The starting design is a 65-residue minibinder that sits edge to edge with a strand of its target, a DUF4136 domain-containing protein from Undibacterium. The target sequence shown may be just one domain.

Target: MKLLLATLLLCFSTLTQAAETRFDSVYFFQSQTELEKKGINVDTFGRYTRVLQTQIYKALKKAKMPASAGYLVVAVRSDGEVTCWLDMTPAVHEYYDNQIYEIVKKVPPVNVQSGILVFGIKMAIDTAVHTKKTVPAPADWAEAKKKLNDPNNIEELVLSRWPE

Starting design: MRKYTVLFIRYLKDSDDDDNPEEASYPVTMTLEEIEKFYDRLNSDSKYSVFVFIFPSDDDSELLN

The two are predicted to dock like this:
């Protein structure tokens, strides 16, 4: 039965798909001109993000979790402190969320000469379909934006949400 | 339509050498729809990994997106 065999092959294909984390872009909240004034260039930033992506890919390769897509938002202060937020749909399980956070904390960041650097890495876990969101928006930023002096000031927002 | 400053970065997938630098395009002004189409074209070459840096334009840099 050709139809039955094709149906079985499709079922086997879905059962044997391995977790695969993909990254395709970085969304910057700051213009290239602003970032150049902070000493951020393509080569050093590219190297930093490749290390992050490689370590996250390896950490999630054996993960058993529902497919998810969205952004990893990373912020770097000029004093060398780093943090991140996930903006993923559906939400990533706390165990893997914590693993990603620890990777971000441990990987040495690019040098930021003044203020902050903030960016979102577009990420898809165990799916070929990336998020349709065009702008990263971590859930806990929504209430903080309402309290800003200038709701368009990304530096004020990020610093207000920096973990203690 | 809102436009962004975009850099397309590519590197060989099978490079074992960390000394092989990323090749970056000149900065290009594009809408998000144009970025997606160009990315799909560049990413169709199986020898390369393609990555994209997307910046707000200088005219729009004060906006939270």
């Amino acid at each position: 039965m050709k139809l039955l065999l094709a149906t079985l092959l499709l079922c086997f294909s879905t059962l044997t798909q391995a977790a695969e984390t993909r990254f395709d872009s970085v969304y910057f909240f700051q213009s290239q001109t602003e970032l150049e004034k902070k000493g951020i260039n393509v080569d050093t930033f590219g190297r930093y993000t490749r290390v992050l992506q490689t370590q996250i890919y390896k950490a999630l390769k054996k993960a058993k979790m529902p497919a998810s897509a969205g952004y990893l938002v990373v912020a770097v202060r000029s004093d060398g402190e780093v943090t991140c937020w996930l903006d993923m749909t559906p939400a990533v399980h706390e165990y893997y969320d914590n693993q990603i956070y620890e990777i971000v904390k441990k990987v040495p960041p690019v040098n930021v000469q003044s203020g902050i650097l903030v960016f979102g890495i577009k990420m898809a876990i165990d799916t070929a379909v990336h998020t349709k969101k065009t702008v990263p928006a971590p859930a806990d930023w929504a209430e903080a934006k309402k309290k800003l002096n200038d709701p368009n000031n990304i530096e004020e927002l990020v610093l207000s949400r920096w973990p203690e | 339509m809102r436009k962004y400053t975009v850099l397309f970065i590519r590197y060989l997938k099978d490079s074992d050498d960390d000394d092989n630098p990323e090749e970056a395009s000149y900065p290009v002004t594009m809408t998000l729809e144009e970025i997606e189409k160009f990315y799909d074209r560049l990413n169709s070459d199986s020898k390369y990994s393609v990555f994209v840096f997307i910046f707000p334009s200088d005219d729009d840099s004060e906006l939270l997106n």

The binder's fourth strand pairs with the target through backbone hydrogen bonds from Val52 and Ile54 to target Asp24, Val26 and Phe28. Binder Phe51, Phe53 and Phe55 rest against that strand and nearby helices, while binder Glu22 forms a salt bridge with target Arg50. Every structure and outcome here is computed, with nothing measured at the bench.

## Mutant 1: position 32

What's the verdict on L32Q?

Prediction: Unfavourable, with weaker binding. Leu32, on the binder's first helix, packs against target Thr134. Glutamine keeps that contact and adds hydrogen bonds to Thr134 and the backbone of target Lys132. However, binder Phe51 loses touch with target Phe23, Asp24 and Ser25, which may outweigh the gains. The starting design remains the current lead.

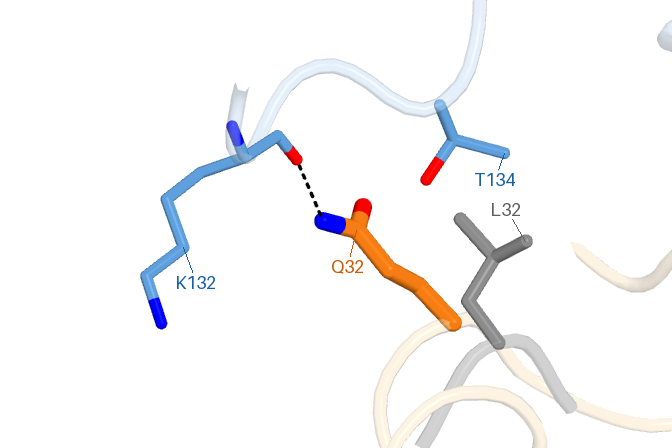
L32Q beside target Lys132 and Thr134, with the old side chain gray, the new one orange and target residues blue. In every panel, a dashed line is a polar contact in that particular model; a bond that most other predictions lack is treated as absent in the text.

## Mutant 2: position 51

Would the F51I mutant bind less well than the current lead?

Prediction: No, it would bind better. On the pairing strand, isoleucine keeps phenylalanine's contacts with target Phe23, Asp24 and Ser25 but gives up Val26 and Gln53. Beta-branched side chains favour strands, so a better local fit may matter more than reach. F51I is carried forward.

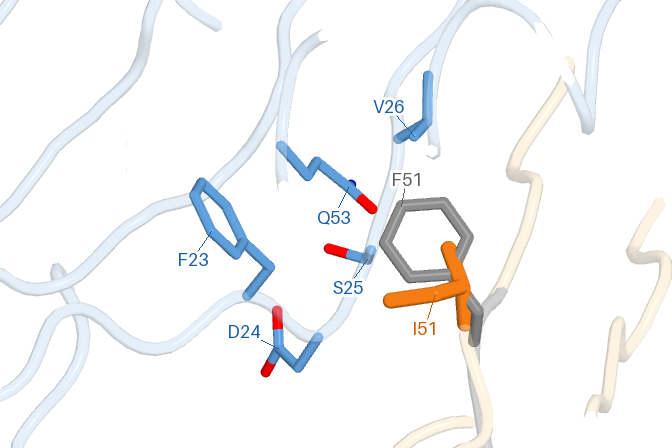
F51I with target Phe23, Asp24, Ser25, Val26 and Gln53.

## Mutant 3: positions 4, 54 and 55

Briefly: Y4F, I54D and F55Y, and binding?

Prediction: They impair it badly. No reliable pose emerges. In the current lead, binder Tyr4 only grazes target Tyr27, but Ile54 pairs with the target's backbone and Phe55 packs against target Phe28, Ser31, Gln32 and Leu35. Aspartate, charged and poorly suited to strands, is a plausible culprit, though the edits aren't separated. None is kept.

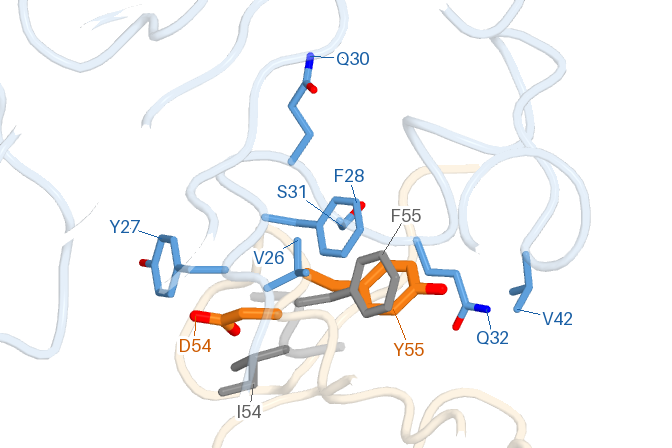
I54D and F55Y laid onto the earlier pose, near target Val26, Tyr27, Phe28 and Gln32.

## Mutant 4: position 55

What's the verdict on F55L?

Prediction: Strongly unfavourable, with much weaker binding. Leucine still reaches target Phe28, Gln32 and Leu35 but loses Ser31, and binder Glu22's salt bridge to target Arg50 gives way to one from binder Asp18. Leucine is hydrophobic too, so the site probably needs the size and flat face of a ring. Phe55 stays.

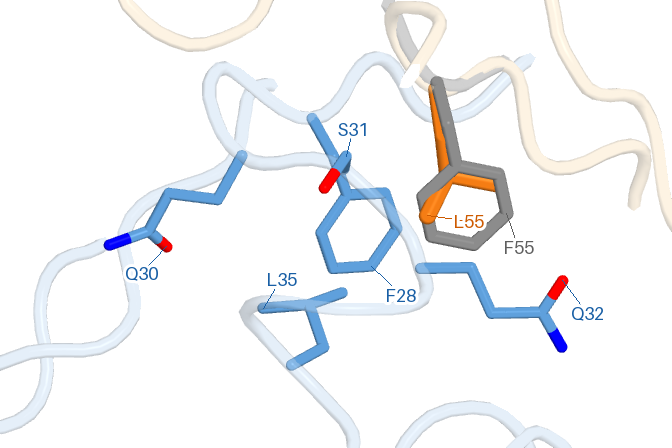
F55L among target Phe28, Ser31, Gln32 and Leu35.

## Mutant 5: positions 56 and 65

Would the P56Q, N65F mutant bind less well than the current lead?

Prediction: No, about as well. Just past the pairing strand, Gln56 trades proline's packing on target Gln30 and Ser31 for hydrogen bonds to Tyr27 and the Phe28 backbone. At the binder's tip, Phe65 settles against target Trp141, Lys145 and Leu157, where asparagine made only glancing contact. Binder Ile51 loses target Phe23 and Asp24, perhaps cancelling the gains. Neither edit is kept.

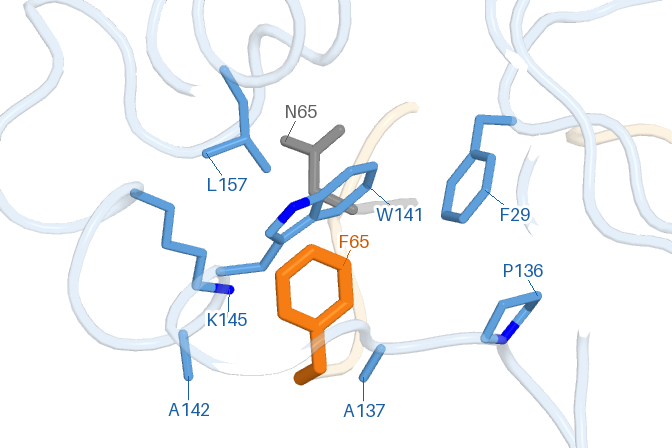
N65F near target Trp141, Lys145 and Leu157, with the old binder laid onto the new pose.

## Mutant 6: positions 7 and 22

Briefly: L7I and E22Q, and binding?

Prediction: They improve it. Ile7, on the binder's first strand, touches target Val42 as leucine did. On the second strand, Gln22 swaps the salt bridge with target Arg50 for a hydrogen bond, packs on Arg47 and bonds to the Asp43 backbone. An amide can both donate and accept hydrogen bonds, which may suit this helix, but the credit is shared. Both edits join the current lead.

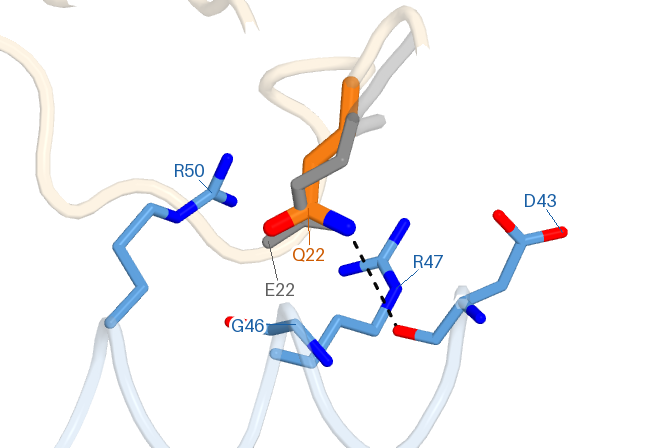
E22Q beside target Asp43, Gly46, Arg47 and Arg50.

## Mutant 7: positions 21, 51 and 63

What's the verdict on P21E, I51Q and L63F?

Prediction: Unfavourable, with weaker binding. Gln51 hydrogen-bonds to target Thr49 but abandons isoleucine's packing on Phe23, Asp24 and Ser25. In the binder's loops, Glu21 finds no lasting partner where proline brushed target Arg50, and Phe63 gains a contact with target Val135. The lost packing along the strand is a likely cost. The current lead stands.

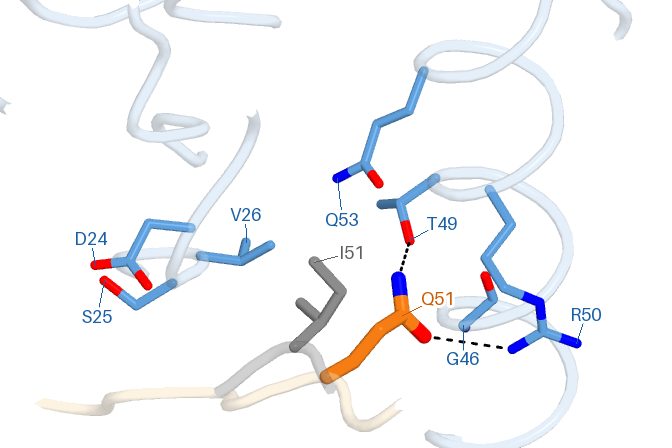
I51Q near target Asp24, Ser25 and Thr49.

## Mutant 8: positions 9, 19 and 63

Would the I9L, D19N, L63F mutant bind less well than the current lead?

Prediction: No, it would bind better. Binder loop residues Asp19 and Leu63 had no consistent partners. Now Asn19 packs on target Arg50 and Val51 and hydrogen-bonds to Thr54, while Phe63 meets target Asn152. Leu9, like isoleucine, only skims the target.

Binder Tyr11 also gains a hydrogen bond to the target's Gly46 backbone, although binder Gln22 loses its bond to target Asp43. A better grip on this helix may explain the result, but no edit is isolated. All three are carried forward.

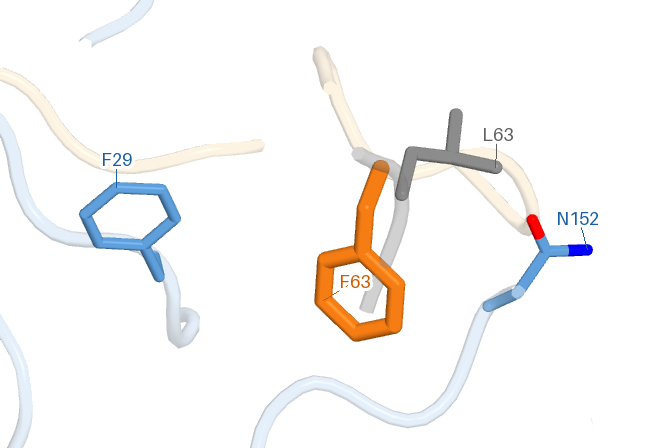
L63F beside target Phe29 and Asn152.

## Mutant 9: position 46

Briefly: S46P and binding?

Prediction: No real effect. Neither serine nor proline makes lasting contact with the target from this binder loop, which seems to tolerate the stiffer residue. The edit isn't kept.

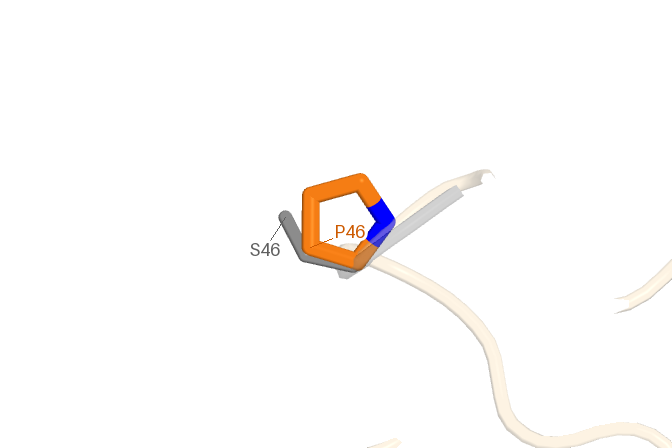
S46P, with no target residue close enough to be drawn.

## Mutant 10: positions 62 and 64

What's the verdict on E62A and L64E?

Prediction: Neutral, with binding essentially unchanged. In the binder's tail, Ala62 packs on target Phe29 and makes a backbone hydrogen bond to Tyr27, where glutamate had no steady partner. Glu64 gives up leucine's packing on that same tyrosine. Gain and loss may balance, and the current lead stands.

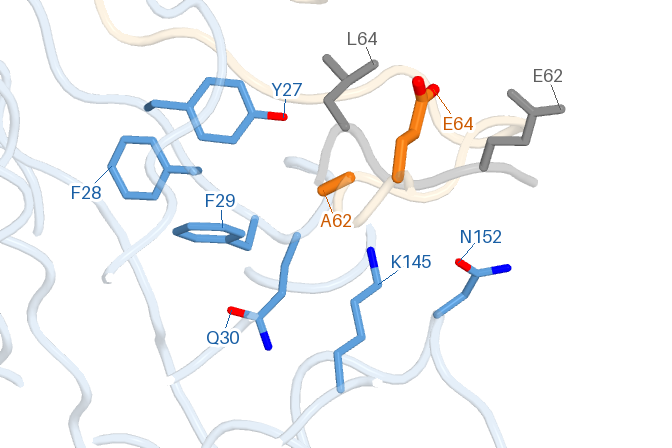
E62A and L64E near target Tyr27, Phe29 and Asn152, with the old binder laid onto the new pose.

## Mutant 11: positions 18, 64 and 65

Would the D18P, L64E, N65D mutant bind less well than the current lead?

Prediction: Yes, less well. Glu64 again lets go of target Tyr27, and Asp65 loses asparagine's faint contacts. Pro18 gains a backbone hydrogen bond to target Arg47, but binder Tyr11 parts from target Gly46, and binder Asn19 from target Arg50. Since the previous mutant tolerates L64E, this rearrangement along the helix may be the greater cost. None is kept.

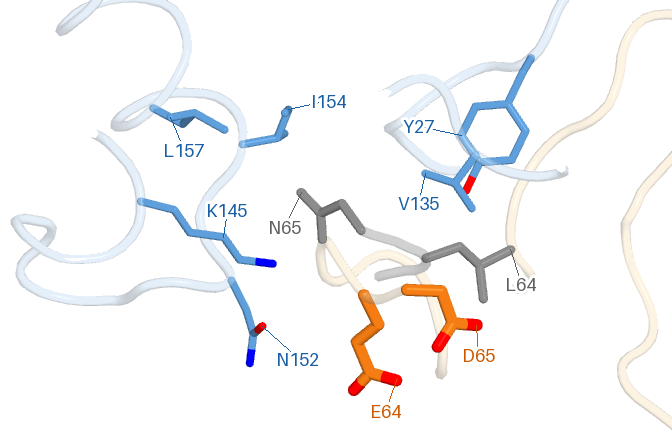
L64E and N65D near target Tyr27, Val135 and Ile154.

## Mutant 12: position 32

Briefly: L32M and binding?

Prediction: No appreciable effect. Methionine packs on target Thr134 just as leucine does. Given the earlier result with glutamine, this spot seems to prefer a nonpolar side chain without being particular about its shape. Leu32 stays.

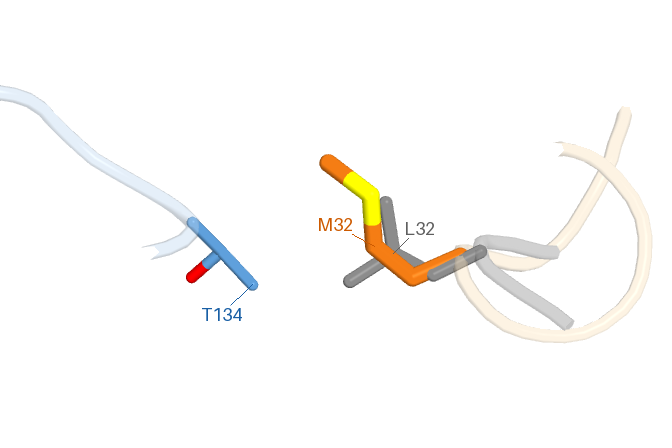
L32M against target Thr134.

## Mutant 13: positions 7, 11 and 50

What's the verdict on I7Y, Y11D and V50R?

Prediction: Strongly unfavourable, with much weaker binding. The pose shifts, and bulky Tyr7 meets target Gln32 instead of Val42. Asp11 loses tyrosine's hold on target Gly46 and Arg50, and the binder's new Arg50 finds no partner where valine grazed target Phe23 and Asp24. Binder Asn19 detaches too. Losing the helix contacts probably matters, though any of the edits could contribute. All are dropped.

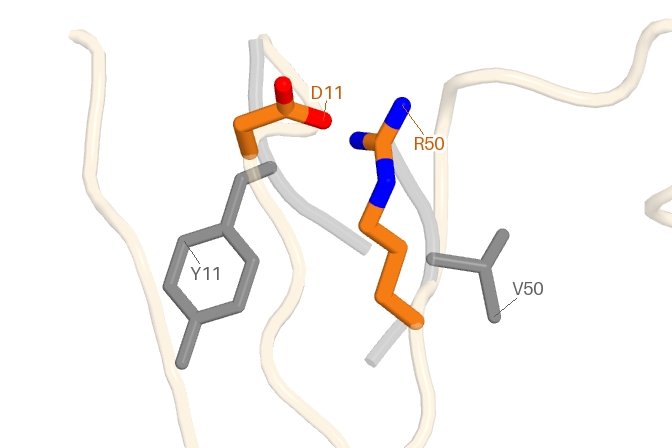
Y11D and V50R, with the old binder laid onto the new pose and no target residue close enough to be drawn.

## Mutant 14: positions 20 and 55

Would the N20S, F55E mutant bind less well than the current lead?

Prediction: Yes, far less well. The complex has no dependable pose. Binder loop residue Asn20 only brushed target Arg47, so suspicion falls on Glu55, which would put a charge where a ring lay against target Phe28 and Leu35. The current lead stands.

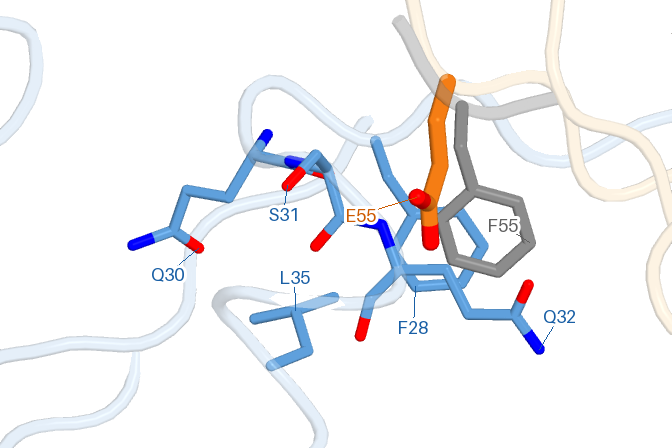
F55E laid onto the earlier pose, among target Phe28, Ser31, Gln32 and Leu35.

## Mutant 15: positions 32, 63 and 64

Briefly: L32M, F63L and L64I, and binding?

Prediction: Little or no effect. Met32 keeps the contact with target Thr134. In the tail, Leu63 packs on target Asn153 and Ile154 instead of Asn152, and Ile64 loses target Tyr27. The tail appears able to exchange partners cheaply. None is kept.

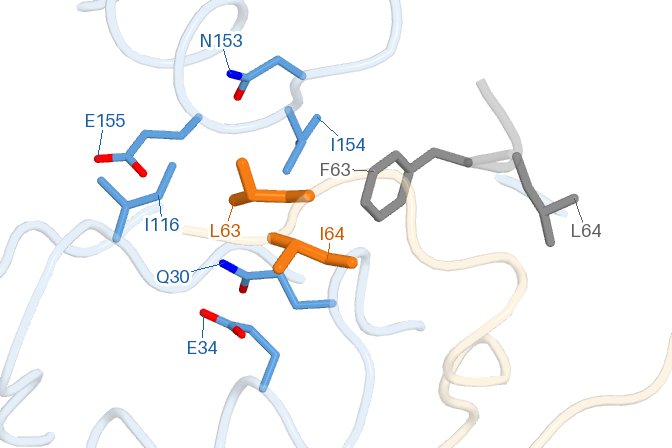
F63L and L64I near target Asn153 and Ile154, with the old binder laid onto the new pose.

## Mutant 16: positions 53 and 55

What's the verdict on F53I and F55Y?

Prediction: Unfavourable, with weaker binding. Ile53 keeps target Phe28 and Phe45 but no longer reaches Val26 or Gly46. Tyr55 retains phenylalanine's partners, though nearby binder Asp58 loses its hydrogen bond to target Ser31. The smaller residue at 53, the added hydroxyl at 55, or both could be responsible. Both phenylalanines stay.

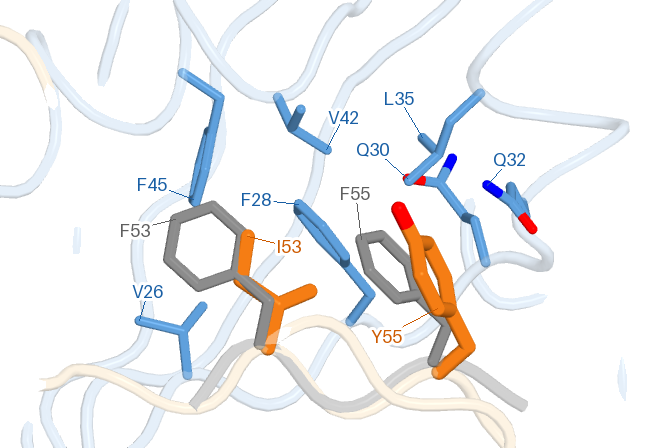
F53I and F55Y among target Val26, Phe28, Leu35 and Phe45.

## What this target wants

The best design is mutant 8, which carries L7I, I9L, D19N, E22Q, F51I and L63F. It has a confidently modelled interface and is predicted to bind far better than the start.

Final design: MRKYTVIFLRYLKDSDDDNNPQEASYPVTMTLEEIEKFYDRLNSDSKYSVIVFIFPSDDDSEFLN

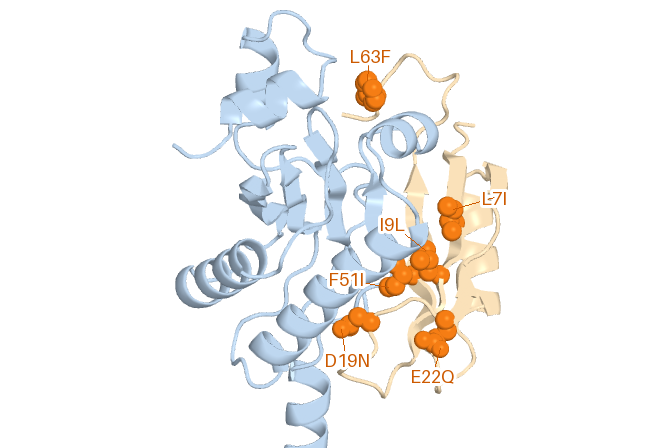
The final complex, with the target pale blue, the binder pale orange and side chains that differ from the start as orange spheres.

The predictions favour a binder strand paired through Val52 and Ile54 with the backbone of target Asp24, Val26 and Phe28. On that strand, they favour compact, nonpolar isoleucine at 51 and phenylalanine at 55, against target Phe28 and Leu35. Phenylalanine also looks preferable at 53, though it is only changed alongside another edit.

Along the target helix from Val42 to Thr54, the favoured binder has isoleucine at 7, tyrosine at 11 and neutral amides at 19 and 22, with the evidence coming from grouped edits. Binder position 32 does best with leucine or methionine, while position 46 and much of the tail seem more forgiving.

The predictions argue against shrinking Phe55, putting charges on the pairing strand, or trading its packing for new hydrogen bonds.